Side-chain changes in a minibinder against a YaeF/YiiX amidase

The target is a permuted papain-like amidase of the C92 family (YaeF/YiiX), from Bacillaceae. Its site combines a largely hydrophobic, mostly helical stretch with a neighbouring helix and loops that bear polar and charged groups.

Target sequence: MANVYILLTKTGTFFSQAIGLYTKEPYNHVSISIDKELTELYSFGRKKTCNPLRAGFVKENIQDGVYAKFPDTTCEVYALQVSKRQKEKIERTIRHFKQNKNDYRYNLLGIAAVPFGKSLERKYAYFCSQFVATVLKMAGIELWDKPLGLITPGEYRSTRLLQKVYEGPLSTYIATLTEEKPVSIQQKMIQV

The binder has 64 residues and meets the site with a helix, a loop and β-strands.

Starting binder: MSEKIKKKMKLAAQYASDYLGDEENASLTMKLTQSSDNPNKYTLKLKIKVGDYTIDISLKFKID

Modelled complex:
Amino acid sequence: MANVYILLTKTGTFFSQAIGLYTKEPYNHVSISIDKELTELYSFGRKKTCNPLRAGFVKENIQDGVYAKFPDTTCEVYALQVSKRQKEKIERTIRHFKQNKNDYRYNLLGIAAVPFGKSLERKYAYFCSQFVATVLKMAGIELWDKPLGLITPGEYRSTRLLQKVYEGPLSTYIATLTEEKPVSIQQKMIQV
Amino acid sequence: MSEKIKKKMKLAAQYASDYLGDEENASLTMKLTQSSDNPNKYTLKLKIKVGDYTIDISLKFKID
């Protein structure tokens, strides 16, 4: 048996935070990780370029980009138990996106259409929650009985197959994973 | 109905803001118009400005 991890975050942009308070949606972004430490973390989003048409498949770093710019980012981390074969399929699907990343773009119209009940299937285009659901489906894991273009970040919080393992500041999450050995009470001086 | 559509527009804006990421000089404008020929048909238009780039996209759909 193995695990994969789902990261839900609330972005720290002033615009995103103001809208989130109005709509009462706690999280606006979802990513999938192969590891508990979130070092193999993937989603769809903007790349760090001036050209917005380059938004698409991204490997995320919780110590960089939007997460470094907004250290008050809150999150929930979920574990999904999978078979070793299912995990291999997830890894193979992610490798496909990595090898073909220039063919993929952000499905902006698709995510905007979700509240209107419209599932947009556009070749080579995904938004974050659609991408994660697609990766899971390619491994034979279907969490919902509806089109994947209608899956929102918030729906990951309500499926019983996902086990919440953390809630709080993203910056604190990594510290909860590190088992630190006891040190002397006085770390300032060697001879303490 | 109008309040229901207004709420859907605000949710769409929240979800689409994921696209903006950490870009400080980005803006998102959304406009929903109703078809004069069929009152159940709508056009959603999005305009995104990032630096010197502008993205204009639209979607036509029905609301039940």

All structures and binding effects described here come from computation, and none from laboratory measurement. Each candidate is made from, and compared with, the best design so far, called the parent.

Following E23Q, the complex is predicted to be more stable. Binder loop residue E23 forms a salt bridge with target R46, whereas neutral glutamine simply rests against it. Binder Y19 also trades contact with target R46 for L53. The charge pair appears dispensable, though the contacts do not clearly explain the gain. This candidate becomes the parent.

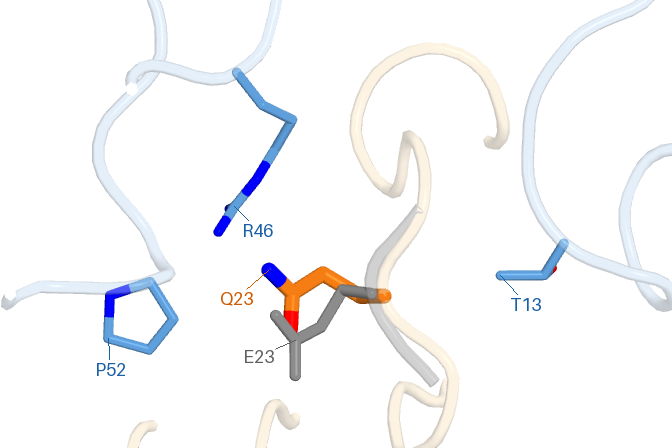
E23Q near target T13, R46 and P52, with the old side chain gray, the new one orange and target residues blue. Each close-up shows one of several predicted models, with close polar atoms joined by dashes; the text follows the consensus of the predictions, so the two can differ.

Introducing D22I is expected to lower binding. Binder loop residue D22 lies against target V66, K69 and F70, with a backbone hydrogen bond to K69. Isoleucine instead meets target F14 and F15 in a shifted pose, and binder K8 loses its hydrogen bond to the target P115 backbone. A small acidic residue probably suits the lysine's surroundings better. The parent stays.

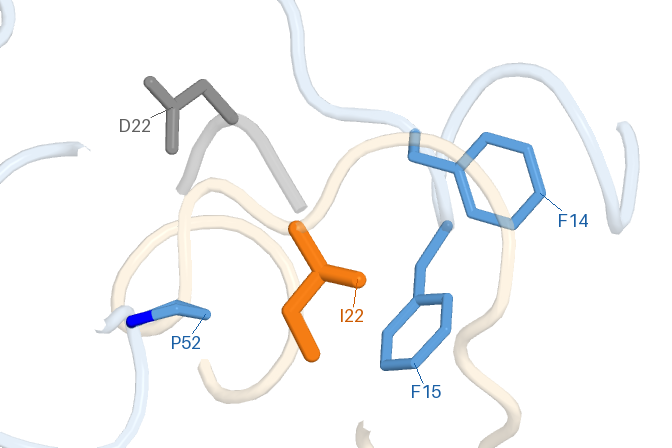
D22I near target F14, F15 and P52, with the old binder laid onto the new pose.

Judged against the parent, the modelled hold of the Q14R, A16F, S17L candidate is neither firmer nor looser. In the binder helix, F16 fills out against target L108, I111 and A112, where alanine only grazes the surface, and L17 touches target F15 and L21. R14 keeps a hydrogen bond to target T23 but approaches the like charge of target K10. Gains and costs may cancel, and the changes are not kept.

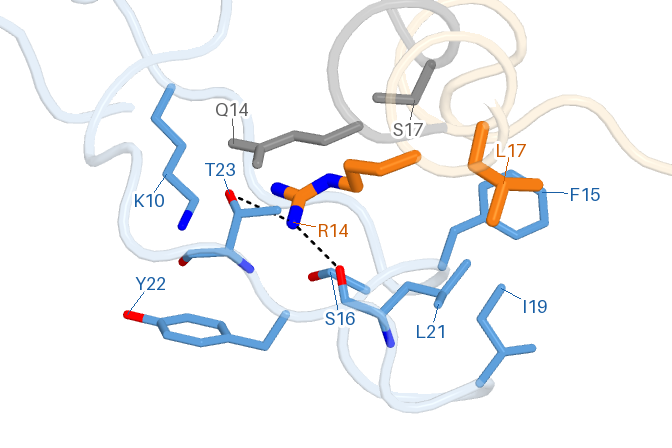
Q14R and S17L near target K10, F15, L21 and T23.

Together, D18R, D22E and F61Y seem to hurt predicted binding badly. In the parent, binder D18 hydrogen-bonds to target H29 and Y106, D22 sits by target K69, and strand residue F61 lies on target F116 and K118. The candidate has no reliable placement. Reversing the charge at 18 is a plausible cause, but it is not isolated. The parent stays.

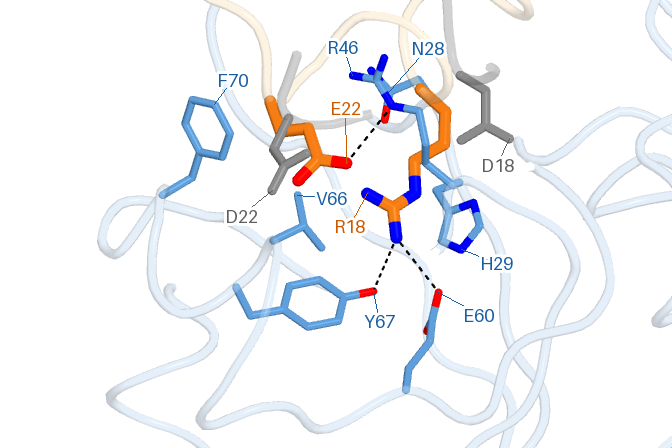
D18R and D22E near target N28, H29, R46, V66 and F70.

Following K8L, L46V and F61M, the modelled complex is far less stable. At binder helix position 8, leucine touches target V114 and P115 but cannot make lysine's hydrogen bond. The shorter strand residue V46 keeps target A112 and loses L108, while M61 retains phenylalanine's partners. The pose shifts. Thinner packing may contribute, though no change can be blamed alone, and none is kept.

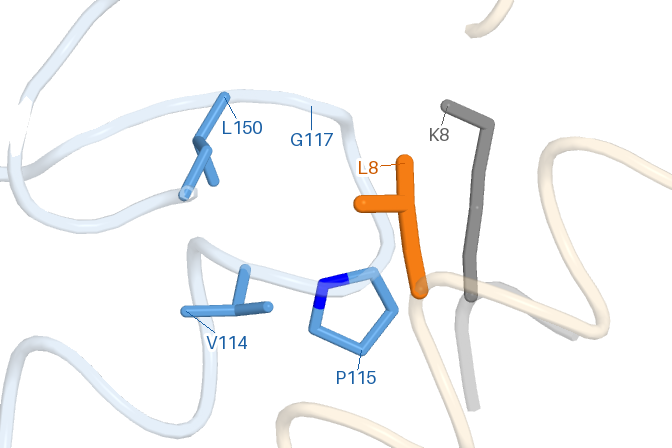
K8L near target V114 and P115, with the old binder laid onto the new pose.

Introducing Q14V is predicted to leave binding about intact. Binder Q14 touches target I19, T23 and E25 and hydrogen-bonds to T23. Valine still touches T23, and its backbone bonds to target N28, while binder S17 and D18 gain hydrogen bonds to target N28 and T11. As the arginine candidate also suggests, this position seems tolerant. The parent keeps Q14.

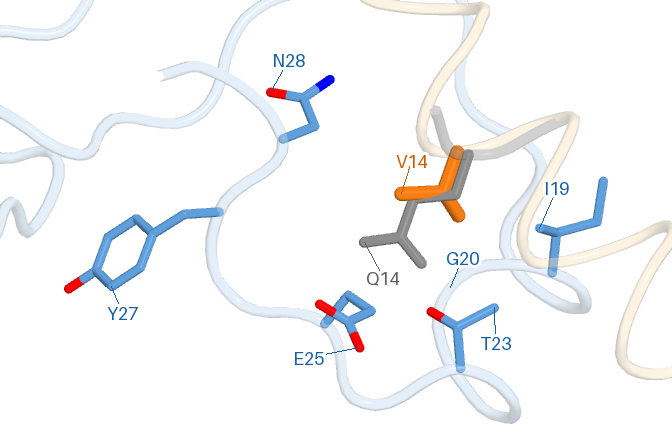
Q14V near target I19, T23, E25 and N28.

Against the parent, the L44Q candidate's predicted hold is much looser. Binder strand residue L44 sits on target A112 and F116. Glutamine reaches the same residues, but the pose shifts and binder K8 and M9 lose F116. The likely cost is placing a polar amide on a greasy surface without a hydrogen-bond partner. L44 stays.

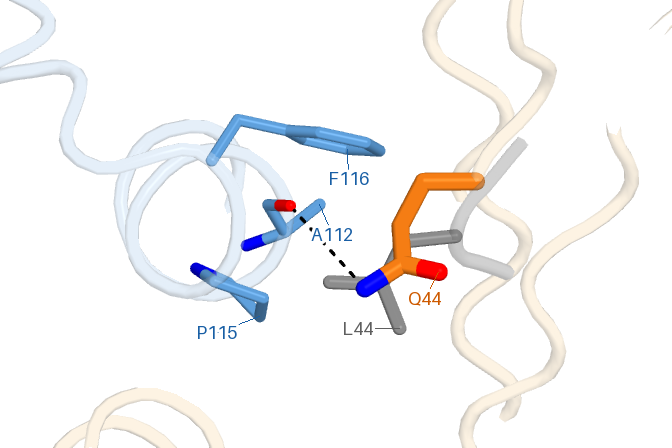
L44Q near target A112, P115 and F116.

D18E seems to hurt binding in the prediction. Binder D18 hydrogen-bonds to target H29 and Y106, whereas glutamate makes neither bond and rests on target N28. The charge is unchanged, so the extra methylene probably carries the carboxylate out of position. D18 stays.

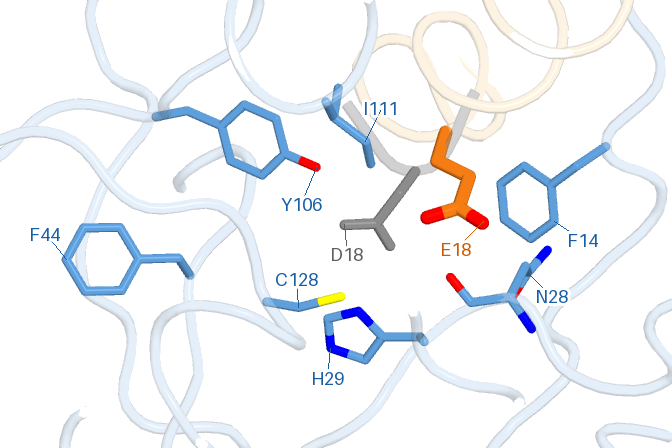
D18E near target N28, H29 and Y106.

Following D18G, E24D and L59V, the computed complex is less stable. Binder G18 gives up the bonds to target H29 and Y106, leaving a backbone bond to target T11. In the binder loop, the shorter D24 loses E24's salt bridge to target K69, while strand residue V59 still reaches target L109 and L120. The lost polar contacts are plausible causes, but cannot be separated. The parent stays.

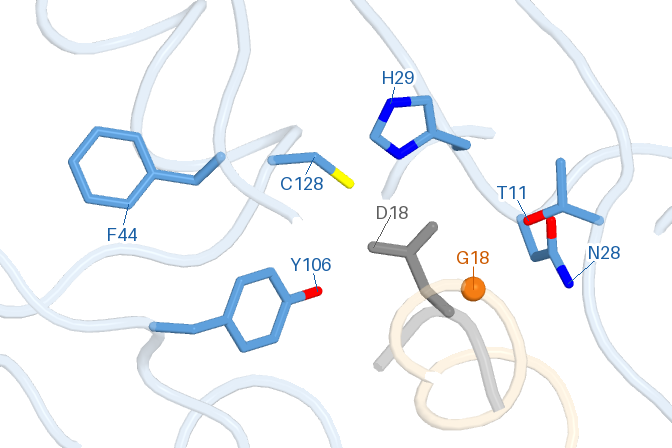
D18G near target T11, H29 and Y106.

Introducing K10L, L20Q and F61L is expected to lower binding sharply. In the parent, binder helix residues K10 and L20 lean on target Y22 and F15 respectively, and F61 covers target F116 and K118. No dependable pose emerges for the candidate. Glutamine may be a poor neighbour for the F15 ring, but the responsible change is unknown. None is kept.

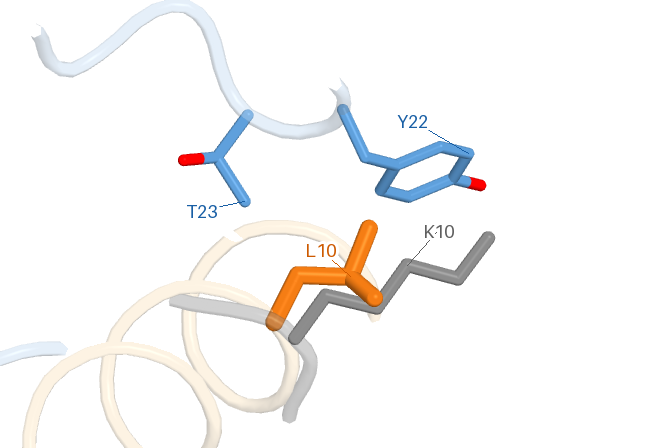
K10L near target Y22 and T23, with the variant laid onto the earlier design's pose.

Compared with the parent, the K8F candidate's modelled hold is far looser. Binder K8 runs along target P115 and F116 and hydrogen-bonds to the P115 backbone. With phenylalanine, the binder cannot be placed with confidence. A bulky, rigid ring may not fit here, despite the hydrophobic neighbours. The parent stays.

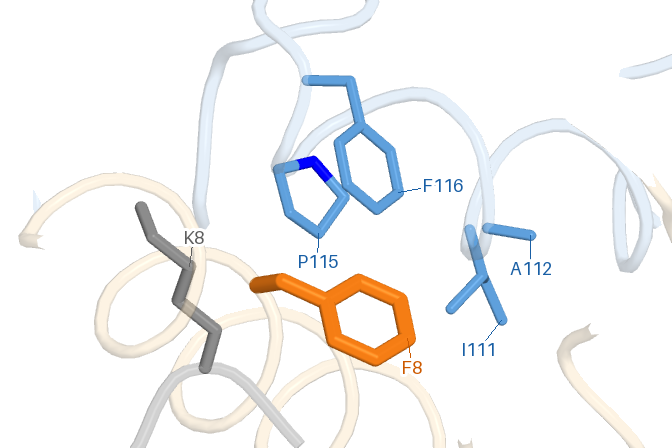
K8F near target A112, P115 and F116.

The combination D22N, E24I and V50D seems very harmful to predicted binding. It removes the acids at binder 22 and 24, both beside target K69, and puts a charge at strand position 50, where valine touches target P52 and L53. No trustworthy pose results. Either the lost charge pairing or the acid on a nonpolar patch could be responsible. The changes are dropped.

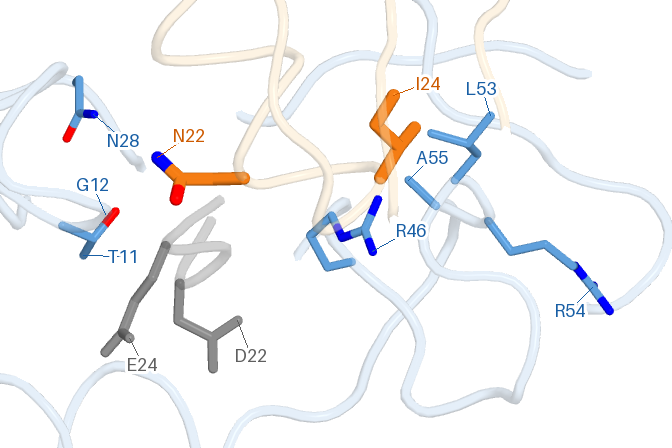
D22N and E24I near target T11, N28, R46 and L53, with the variant laid onto the earlier design's pose.

Following Y15H, the complex is predicted to be much less stable. Binder helix residue Y15 lies against target I111, P115 and T152. Histidine keeps I111 and P115 but misses T152, and binder D22 loses its packing on target K69. The smaller, more polar ring probably fills this space poorly. Y15 stays.

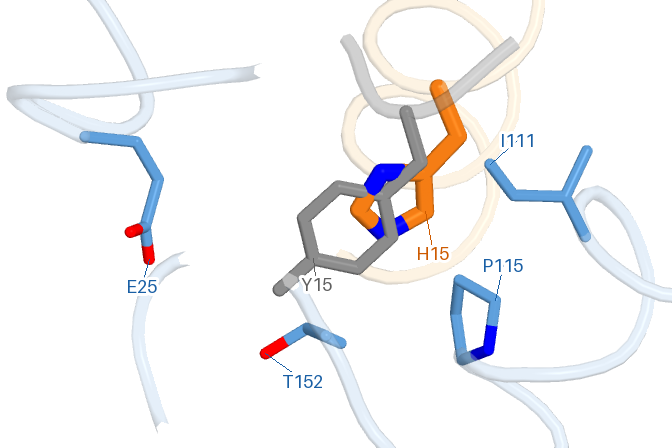
Y15H near target I111, P115 and T152.

Introducing Y19F, Q23E and E24P is expected to lower binding. At the end of the binder helix, F19 still touches target A55, Y106 and L108 but lacks the hydroxyl for tyrosine's hydrogen bond to the target L53 backbone. Binder E23 restores the salt bridge to target R46, while P24 loses the one to target K69. The direction agrees with the earlier preference for Q23, though all the changes may contribute. The parent stays.

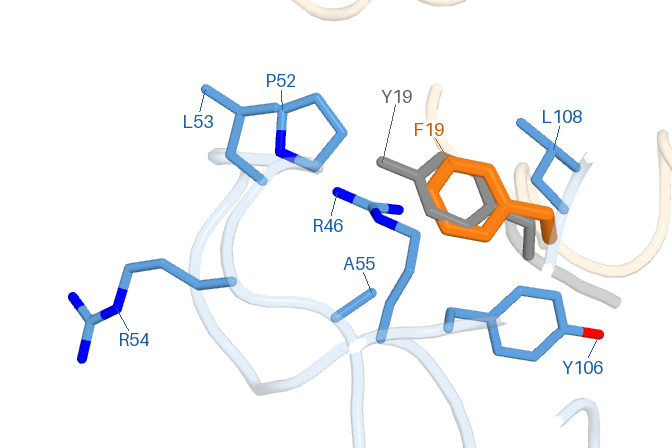
Y19F near target P52, L53, A55, Y106 and L108.

Judged against the parent, the K8N, L32M, F61A candidate's predicted hold is far firmer. Binder N8 gives up lysine's hydrogen bond and sits on target V114 and P115. Strand residue M32 settles against target P115 and F116, where leucine only brushes F116, and A61 keeps F116 while losing K118. Binder L11 moves onto target V114 and T152. Smaller residues at 8 and 61 may let the binder reseat around methionine's added packing, but no change is isolated. Similar L11 contacts arise in the K8L candidate, so they alone do not explain the gain. This candidate becomes the parent.

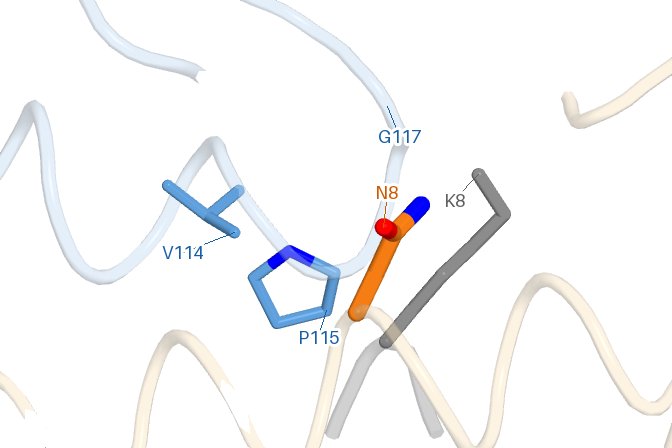
K8N near target V114, P115 and G117, with the old binder laid onto the new pose.

The best design overall carries K8N, E23Q, L32M and F61A. It is predicted to bind far better than the start, with a confidently modelled interface.

Final binder: MSEKIKKNMKLAAQYASDYLGDQENASLTMKMTQSSDNPNKYTLKLKIKVGDYTIDISLKAKID

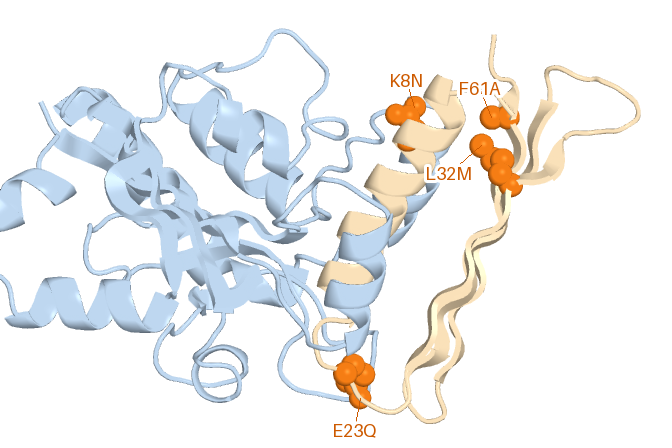
The final complex, with the target pale blue, the binder pale orange and side chains that differ from the start as orange spheres.

For this target, the predictions favor hydrophobic cover over its L108 to F116 stretch, from binder L44 and neighbours such as M32, I57 and L59. They favor tyrosine at binder 15, which in the final design lies against target I111 and F127 and hydrogen-bonds to S129. With less direct evidence, they support Y19 beside target Y106 and L108, L20 on target F15, and a nonpolar residue at 50.

The favored polar residues are a short aspartate at binder 18 for target H29, aspartate at 22 for target K69, and neutral glutamine at 23 against target R46. Position 14 tolerates variety, while N8, M32 and A61 are supported only as a set. The predictions argue against a bulky ring at 8, histidine at 15, lengthening or removing the side chain at 18, a branched hydrophobe at 22 and a polar residue at 44.